# Tuning an antibody against an XkdX family protein

The target is a small protein of the XkdX family. Its modelled binding site is mostly helical and mixes hydrophobic, polar and positively charged side chains.

Target sequence: MFTVSINIFNWRKFIMYKSMKTLITKHFYKTGEAAQKKLDVFYAVNRLTDDEYTELTALVETVYGDENTAA

Starting antibody Fv: VH: EVQLVESGGGVVQPGRSLRLSCAASGFTFSDHWMHWVRQAPGKGPEWVAVISDDGSFTHSADSVKGRFTISRDNSFNTLYLQMNSLGPEDTAVYYCARRHFGGDSESSSGYLDFWGQGTLVTVSS VL: QSVLTQPPSVSGAPGQRVTISCTGSSSNIGASDDVHWYQQLPGRAPKLLIFDSNKRPSGVPDRFSGSKSGTSASLAITGLQTEDEAYYYCQSVDYSLERWVFGGGTKVTVL

Predicted structure:
Amino acid sequence: MFTVSINIFNWRKFIMYKSMKTLITKHFYKTGEAAQKKLDVFYAVNRLTDDEYTELTALVETVYGDENTAA
Amino acid sequence: EVQLVESGGGVVQPGRSLRLSCAASGFTFSDHWMHWVRQAPGKGPEWVAVISDDGSFTHSADSVKGRFTISRDNSFNTLYLQMNSLGPEDTAVYYCARRHFGGDSESSSGYLDFWGQGTLVTVSS
Amino acid sequence: QSVLTQPPSVSGAPGQRVTISCTGSSSNIGASDDVHWYQQLPGRAPKLLIFDSNKRPSGVPDRFSGSKSGTSASLAITGLQTEDEAYYYCQSVDYSLERWVFGGGTKVTVL
């Protein structure tokens, strides 16, 4: 029971993290602002860990950092 | 036009191996996670395995774990399923399917937005 | 023995409304954000019909609609037509079993 419960939480967040990493890396979102908004929502609903959210936020800056748009 | 064409199916005896291939065209194969899904005669689909876009993550159903291996070659736009120790319970049409992530969803599951026509694997003695 | 439970069949006359239930649990539909639906015409591969519980891909008529509530989902077909005669499958993720899961399918028969 104890080990299975930990694996369920880890696997759910891990799949979310891997999926978001793919989408950001492949520039699926049109702007960095759109990508960051999605990360913020998933973090707020506890679908990403603090470390995962921090890493993916940095990835958004890496992939979209050439944008000159200040909307 | 998106196309997924499975091949490598056939009739084999229990305990044997087969390797399935799925040739992809009409889209950037290396951008997509890919799945194998099988469908036994008269039954609903059963998920078999998933592989991430760069191949760094794979996962498979407990019923095939240790016997089946999903892999991909992005330079040849091809997905593979190596099937070892086949038994009668593995008889099915095997589909490769492309995963797409929902844009507005809070879900990480994604959906299979395109399926090949399948290749039949029959395991009988 | 499918993780997601669907009725084996539903039927309706042309022009009628039919609904197909997809019943899961707290480890899949109740824990997953979305449910997806596939249509399988006789002798063909499944085709995406509804994604993210209630969205239609391009080319799917608006007489197909989906919804999700609690641990269950529903597909509705209004204005039933003879070409809608097919098998319909729901799909989700089960986070306890760590796998993508499908319903056993529902045959829609047009009378």
């Amino acid at each position: 029971m104890f080990t299975v419960s930990i694996n369920i939480f880890n696997w759910r967040k891990f799949i979310m993290y891997k999926s978001m990493k793919t989408l950001i890396t492949k520039h699926f979102y049109k702007t960095g602002e759109a990508a960051q908004k999605k990360l913020d929502v998933f973090y707020a609903v506890n679908r990403l860990t603090d470390d995962e959210y921090t890493e993916l936020t940095a990835l958004v800056e890496t992939v979209y950092g050439d944008e000159n748009t200040a909307a | 036009e998106v196309q997924l064409v499975e091949s490598g199916g056939g009739v084999v005896q229990p305990g044997r191996s087969l390797r399935l291939s799925c040739a992809a065209s009409g889209f950037t194969f290396s951008d997509h996670w890919m799945h194998w899904v099988r469908q036994a005669p008269g039954k609903g689909p059963e998920w078999v395995a998933v592989i991430s876009d760069d191949g760094s993550f794979t996962h498979s159903a407990d019923s095939v774990k240790g016997r089946f291996t999903i892999s991909r070659d992005n330079s040849f736009n091809t997905l593979y399923l190596q099937m070892n120790s086949l038994g009668p319970e593995d008889t099915a049409v095997y589909y490769c399917a492309r995963r797409h992530f929902g844009g507005d969803s809070e879900s990480s599951s994604g959906y299979l937005d395109f399926w090949g026509q399948g290749t039949l694997v029959t395991v009988s003695s | 023995q499918s993780v997601l439970t669907q009725p084996p069949s539903v039927s309706g006359a042309p022009g009628q409304r039919v609904t197909i239930s997809c019943t899961g649990s707290s480890s899949n539909i109740g824990a997953s954000d979305d449910v997806h639906w596939y249509q399988q015409l006789p002798g063909r591969a499944p085709k995406l019909l509804i994604f993210d519980s209630n969205k239609r891909p391009s080319g799917v008529p608006d007489r197909f609609s989906g919804s999700k509530s609690g641990t269950s989902a529903s597909l509705a077909i209004t204005g039933l037509q003879t070409e809608d005669e097919a098998y319909y499958y729901c799909q989700s993720v089960d986070y306890s079993l760590e796998r993508w899961v499908f319903g056993g399918g529902t045959k829609v028969t047009v009378l």

Binder residues are marked HC (heavy chain) or LC (light chain) and numbered sequentially along each chain. All structures and outcomes here are computed, with no experiments behind them. Each variant is made from, and compared with, the parent sequence, meaning the best design so far.

## The CDR loops

Problem: Could HC S108→V + LC E98→V give the binder a tighter hold on the target?

Solution: No, a looser hold is predicted. Valines replace a hydroxyl in CDR-H3 and a negative charge in CDR-L3. Neither the starting design nor this variant can be placed reliably on the target, so contacts offer no explanation.

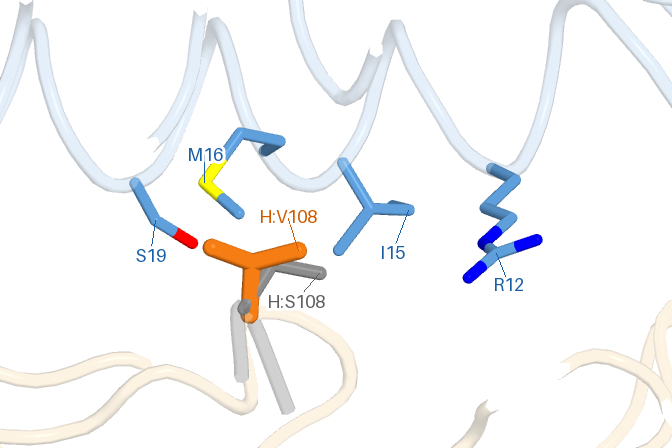
HC S108→V beside target R12, I15, M16 and S19, with the old side chain gray, the new one orange and target residues blue. Dashes in these pictures mark polar contacts in a single prediction; the description keeps to bonds found in a majority of the models.

Problem: Is this binder improved by HC F57→I?

Solution: It appears not; predicted binding worsens. This CDR-H2 position stays hydrophobic but loses its flat ring. The ring may matter, though the binding geometry remains uncertain.

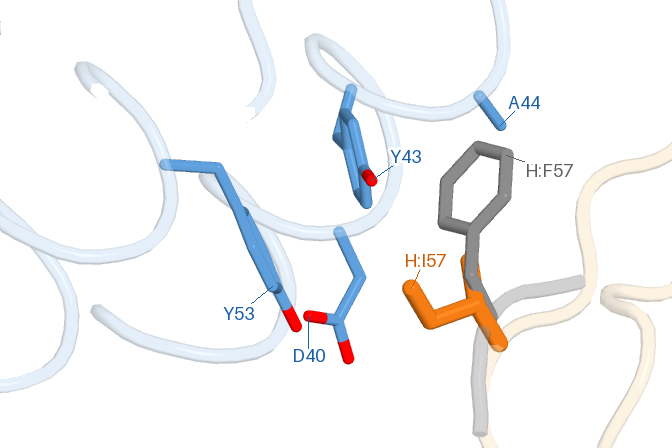
HC F57→I, overlaid on the variant's pose, with target D40, Y43, A44 and Y53.

Problem: What does HC S105→R do to affinity for the target?

Solution: Nothing meaningful; predicted affinity holds steady. A long, positive side chain in CDR-H3 leaves the placement unresolved, and the serine stays.

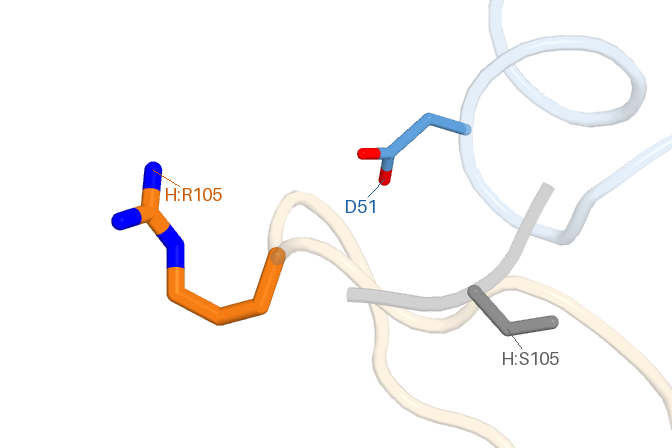
HC S105→R, overlaid on the variant's pose, with target D51.

Problem: Compared with the parent sequence, does HC S30→R + HC F101→E improve binding?

Solution: No, modelled binding declines. CDR-H1 gains a positive charge while CDR-H3 trades an aromatic ring for an acid. Their effects cannot be separated, and there is no dependable structure to consult.

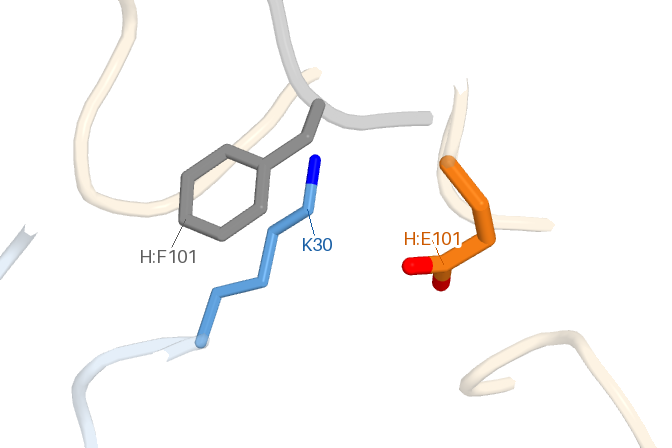
HC F101→E, overlaid on the variant's pose, with target K30.

Problem: Which binds more tightly, the HC F101→V variant or the parent sequence?

Solution: The parent sequence is predicted to. Valine keeps this position nonpolar, so the decline suggests that phenylalanine's size or ring matters, although neither design has a settled orientation.

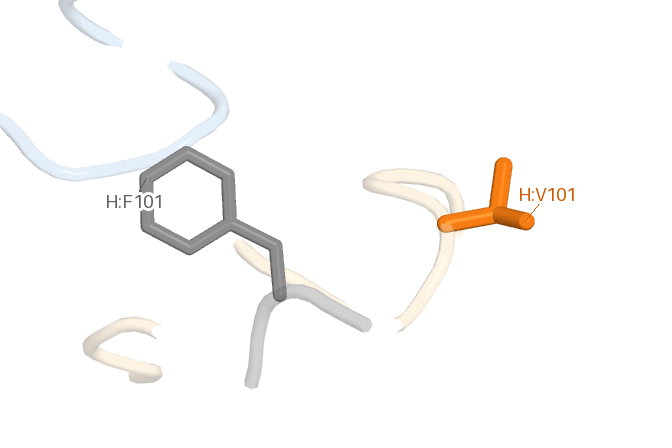
HC F101→V, overlaid on the variant's pose, with no target residue near enough to draw.

Problem: Would you expect HC F57→Q + HC G103→W to help the binder engage the target?

Solution: No, it is expected to hinder engagement. A polar amide replaces the CDR-H2 ring, and bulky tryptophan replaces a flexible CDR-H3 glycine. Either could be responsible, and the complex is still too uncertain to say.

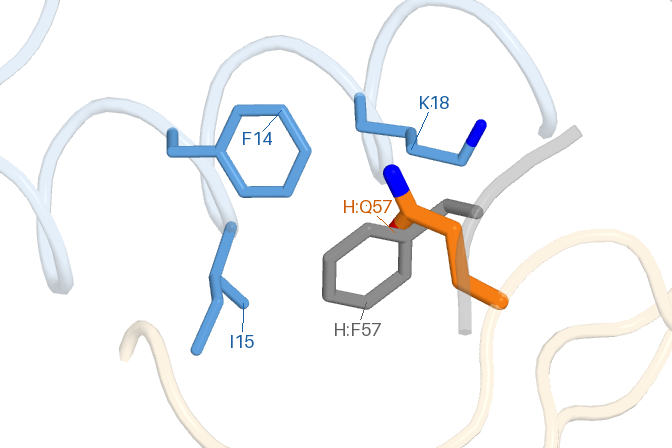
HC F57→Q beside target F14, I15 and K18.

Problem: Could HC R99→N + HC D104→S tighten the binder's hold?

Solution: Yes, a far tighter hold is predicted, and this variant becomes the parent sequence. The antibody now adopts a credible position on the target. Yet HC N99 makes no consistent contact, and HC S104 only grazes target K38.

Swapping two charged CDR-H3 residues for smaller, neutral ones may let the loop take a more suitable shape. Removing arginine might also ease repulsion from this positively charged site. Neither substitution is tested alone, so the credit belongs to the pair.

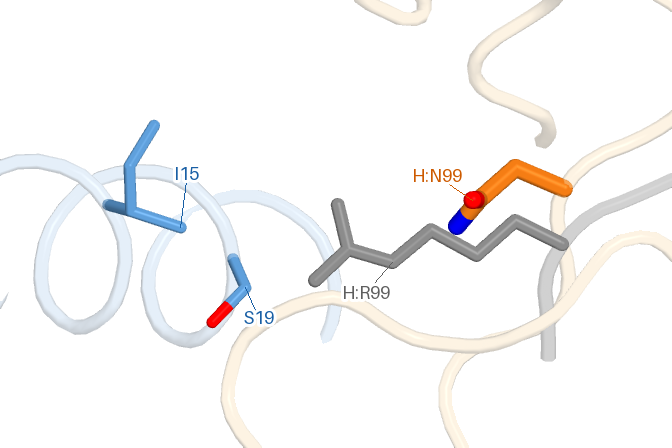
HC R99→N with target I15 and S19.

## Along the target's helical face

Problem: Is the binder improved by HC D31→H + LC D33→Y?

Solution: It appears not; predicted binding worsens sharply, and the placement becomes unreliable. In CDR-H1, HC D31 rests against target K26 and forms a salt bridge with it, which a mostly neutral histidine would struggle to keep. LC D33, in CDR-L1, has no regular target partner. That makes the lost charge pair the likelier cause, though it is not isolated.

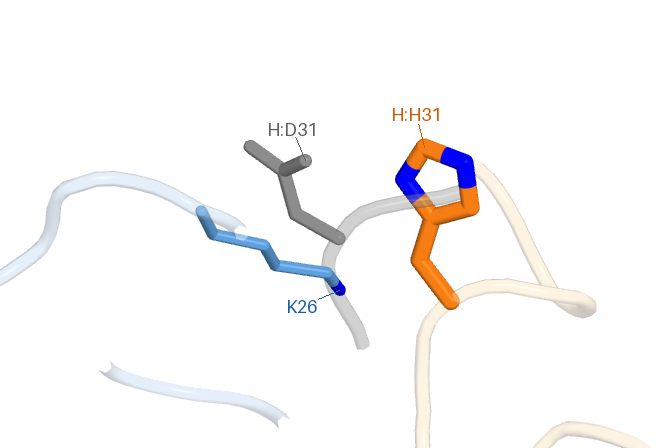
HC D31→H beside target K26.

Problem: What does HC W33→V + HC G103→A do to affinity?

Solution: It greatly lowers predicted affinity, leaving no well-defined complex. HC W33, in CDR-H1, lies against target K18 and T22 and hydrogen-bonds to that threonine. Valine has neither the broad ring nor its hydrogen-bond donor. Alanine may also disturb the backbone hydrogen bond between HC G103 and target K38, so both substitutions could contribute.

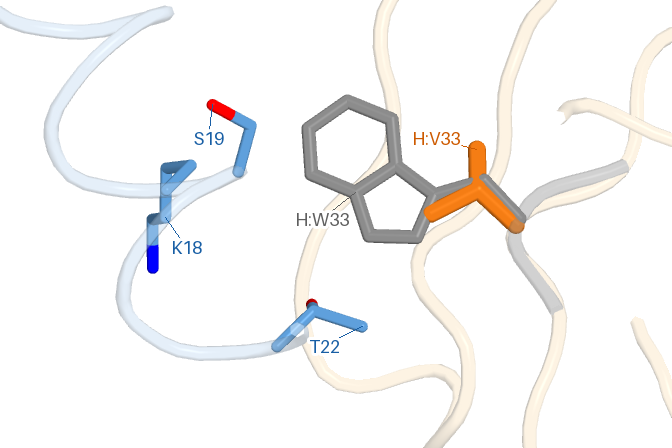
HC W33→V, overlaid on the parent's pose, with target K18, S19 and T22.

Problem: Does the HC D53→Q + LC D33→Q version bind better than the parent sequence?

Solution: No, computed binding declines steeply, and the orientation is no longer clear. HC D53, in CDR-H2, fits against target T22 and K26, hydrogen-bonding to the first and forming a salt bridge with the second. Glutamine is longer and uncharged, so it probably cannot fill both roles. LC D33 lacks a stable contact, but an indirect effect remains possible, since both variants that alter it fare badly.

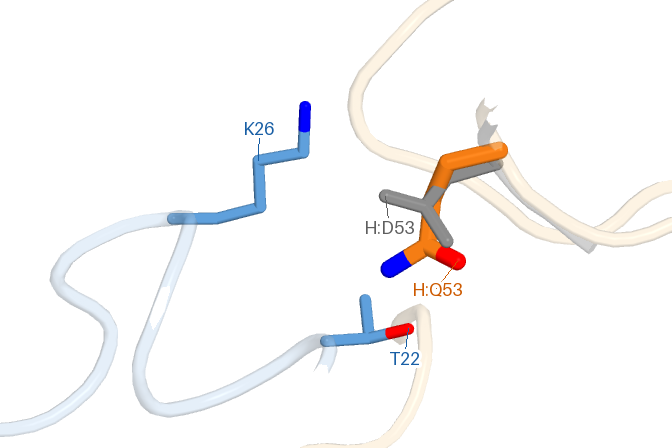
HC D53→Q, overlaid on the parent's pose, with target T22 and K26.

Problem: Compare HC F57→I + LC E98→N with the parent sequence: which binds more tightly?

Solution: The parent sequence does, by a wide predicted margin, and the variant cannot be positioned with confidence. HC F57 covers target F14, I15 and K18, whose ring and hydrocarbon chains suit an aromatic partner. LC E98 leans on target W11. Both contacts may suffer. HC F57→I alone is also unfavorable in the starting design, which supports a role for the ring without clearing the LC substitution.

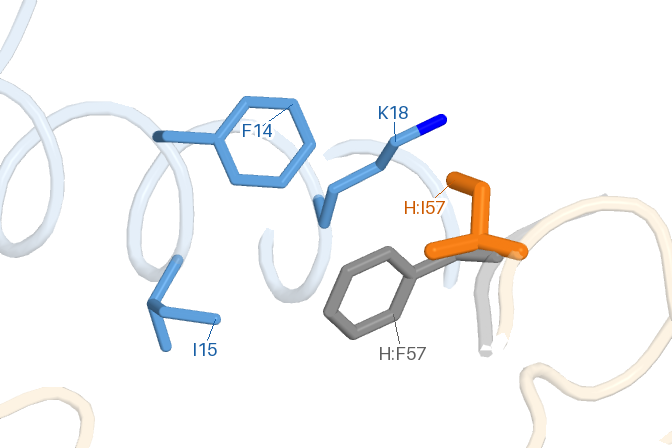
HC F57→I, overlaid on the parent's pose, with target F14, I15 and K18.

## CDR-H3 and CDR-H2 at the interface

Problem: Would you expect HC G110→I to help the binder engage the target?

Solution: Yes, it is predicted to help, and it joins the parent sequence. The CDR-H3 glycine has no lasting contact, whereas isoleucine brushes target I15 and S19. Elsewhere, HC E106 loses a backbone hydrogen bond to target R47, HC S108 stops packing against target I15, and LC Y95 no longer rests on target I8. Isoleucine may fill a gap or stiffen the loop, but the contacts alone do not account for the gain.

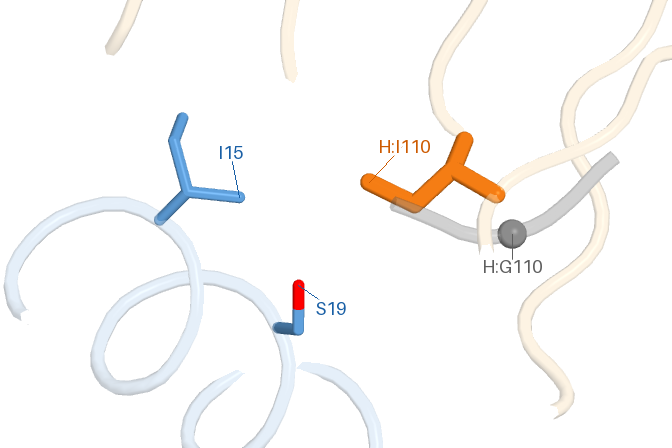
HC G110→I beside target I15 and S19.

Problem: Could HC G103→S give a tighter hold?

Solution: No, the modelled hold is looser. In the current parent sequence, this glycine has no persistent contact. Serine brings a backbone hydrogen bond to target K38, and the one between HC E106 and target R47 returns. Extra hydrogen bonds therefore do not guarantee an improvement. The loop may need glycine's flexibility, which would also fit the paired variants carrying tryptophan or alanine here.

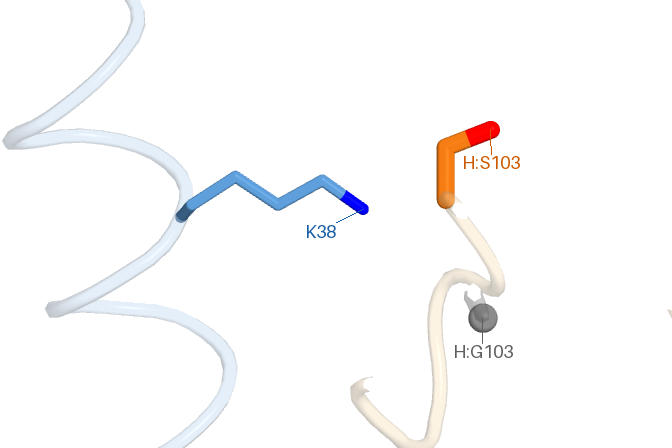
HC G103→S, overlaid on the variant's pose, with target K38.

Problem: Is the binder improved by HC E106→S?

Solution: It appears not; predicted binding worsens. This CDR-H3 glutamate lightly touches target V41, F42 and R47. Serine instead skims target M16, while HC S108 regains its packing against target I15. Losing a negative charge near target R47 may outweigh that gain, even though the glutamate forms no salt bridge.

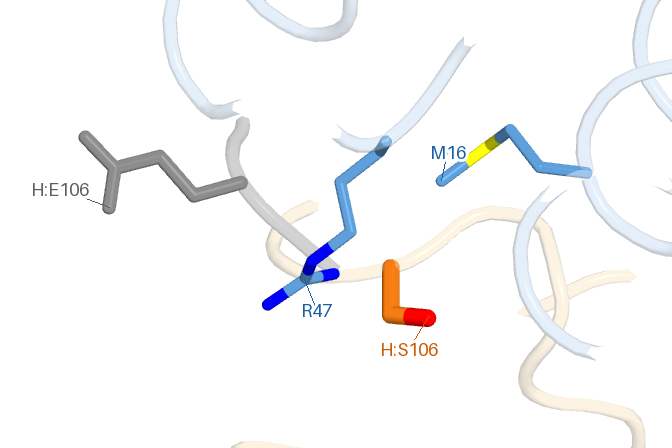
HC E106→S, overlaid on the variant's pose, with target M16 and R47.

Problem: What does HC S56→A do to affinity?

Solution: It lowers predicted affinity substantially. This CDR-H2 serine only just reaches target K18, and alanine keeps no steady contact. The effects spread further: HC W33 loses its packing against target S19, as does HC D53 against target T22. The serine's hydroxyl may help hold these neighbors in position.

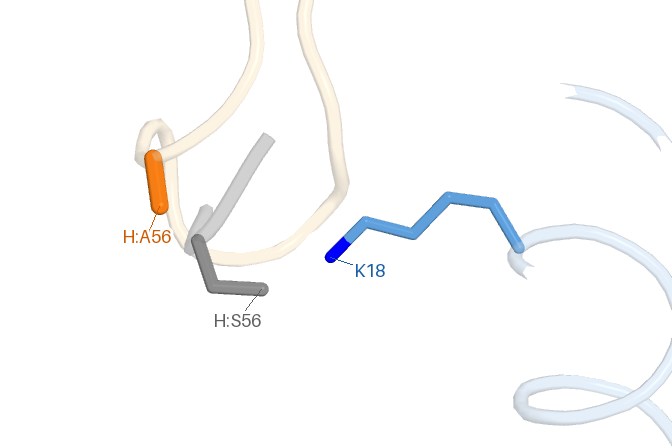
HC S56→A with target K18.

## The whole interface

The best design carries HC R99→N + HC D104→S + HC G110→I. It is predicted to bind far better than the starting design, with moderate confidence in its interface.

Final sequence: VH: EVQLVESGGGVVQPGRSLRLSCAASGFTFSDHWMHWVRQAPGKGPEWVAVISDDGSFTHSADSVKGRFTISRDNSFNTLYLQMNSLGPEDTAVYYCARNHFGGSSESSSIYLDFWGQGTLVTVSS VL: QSVLTQPPSVSGAPGQRVTISCTGSSSNIGASDDVHWYQQLPGRAPKLLIFDSNKRPSGVPDRFSGSKSGTSASLAITGLQTEDEAYYYCQSVDYSLERWVFGGGTKVTVL

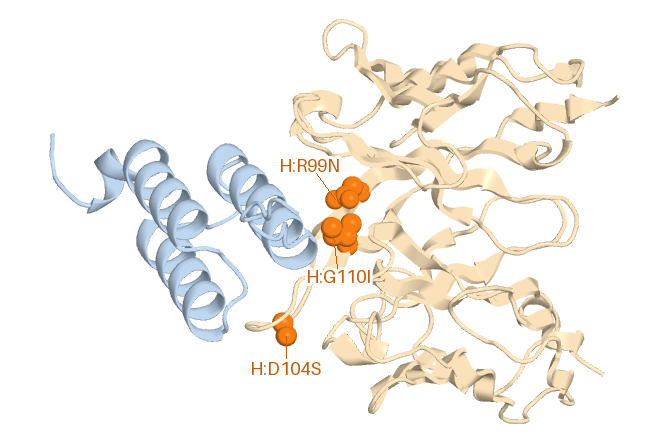
The final complex, with the target pale blue, the binder pale orange and the substituted side chains as orange spheres.

The predictions favor short acidic side chains at HC D31 and HC D53, facing target K26, alongside a backbone hydrogen bond from HC S30. They also favor aromatic rings along the helical face. HC W33 covers target K18 and S19 and hydrogen-bonds to target T22, HC F57 meets target F14, I15 and K18, and HC F101 meets target S19 and L23.

Target W11 is surrounded by HC H59, LC V93, LC Y95, LC E98 and LC W100, while LC A31 and LC Y95 engage target R12. Side-chain preferences in this cluster remain largely untested.

Around these contacts, the models prefer the neutral pair HC N99 and HC S104, hydrophobic HC I110, flexible HC G103, acidic HC E106 and the hydroxyl of HC S56. They argue against shrinking the aromatic residues, neutralizing the acids beside target K26, or assuming that a residue with little direct contact is free to change.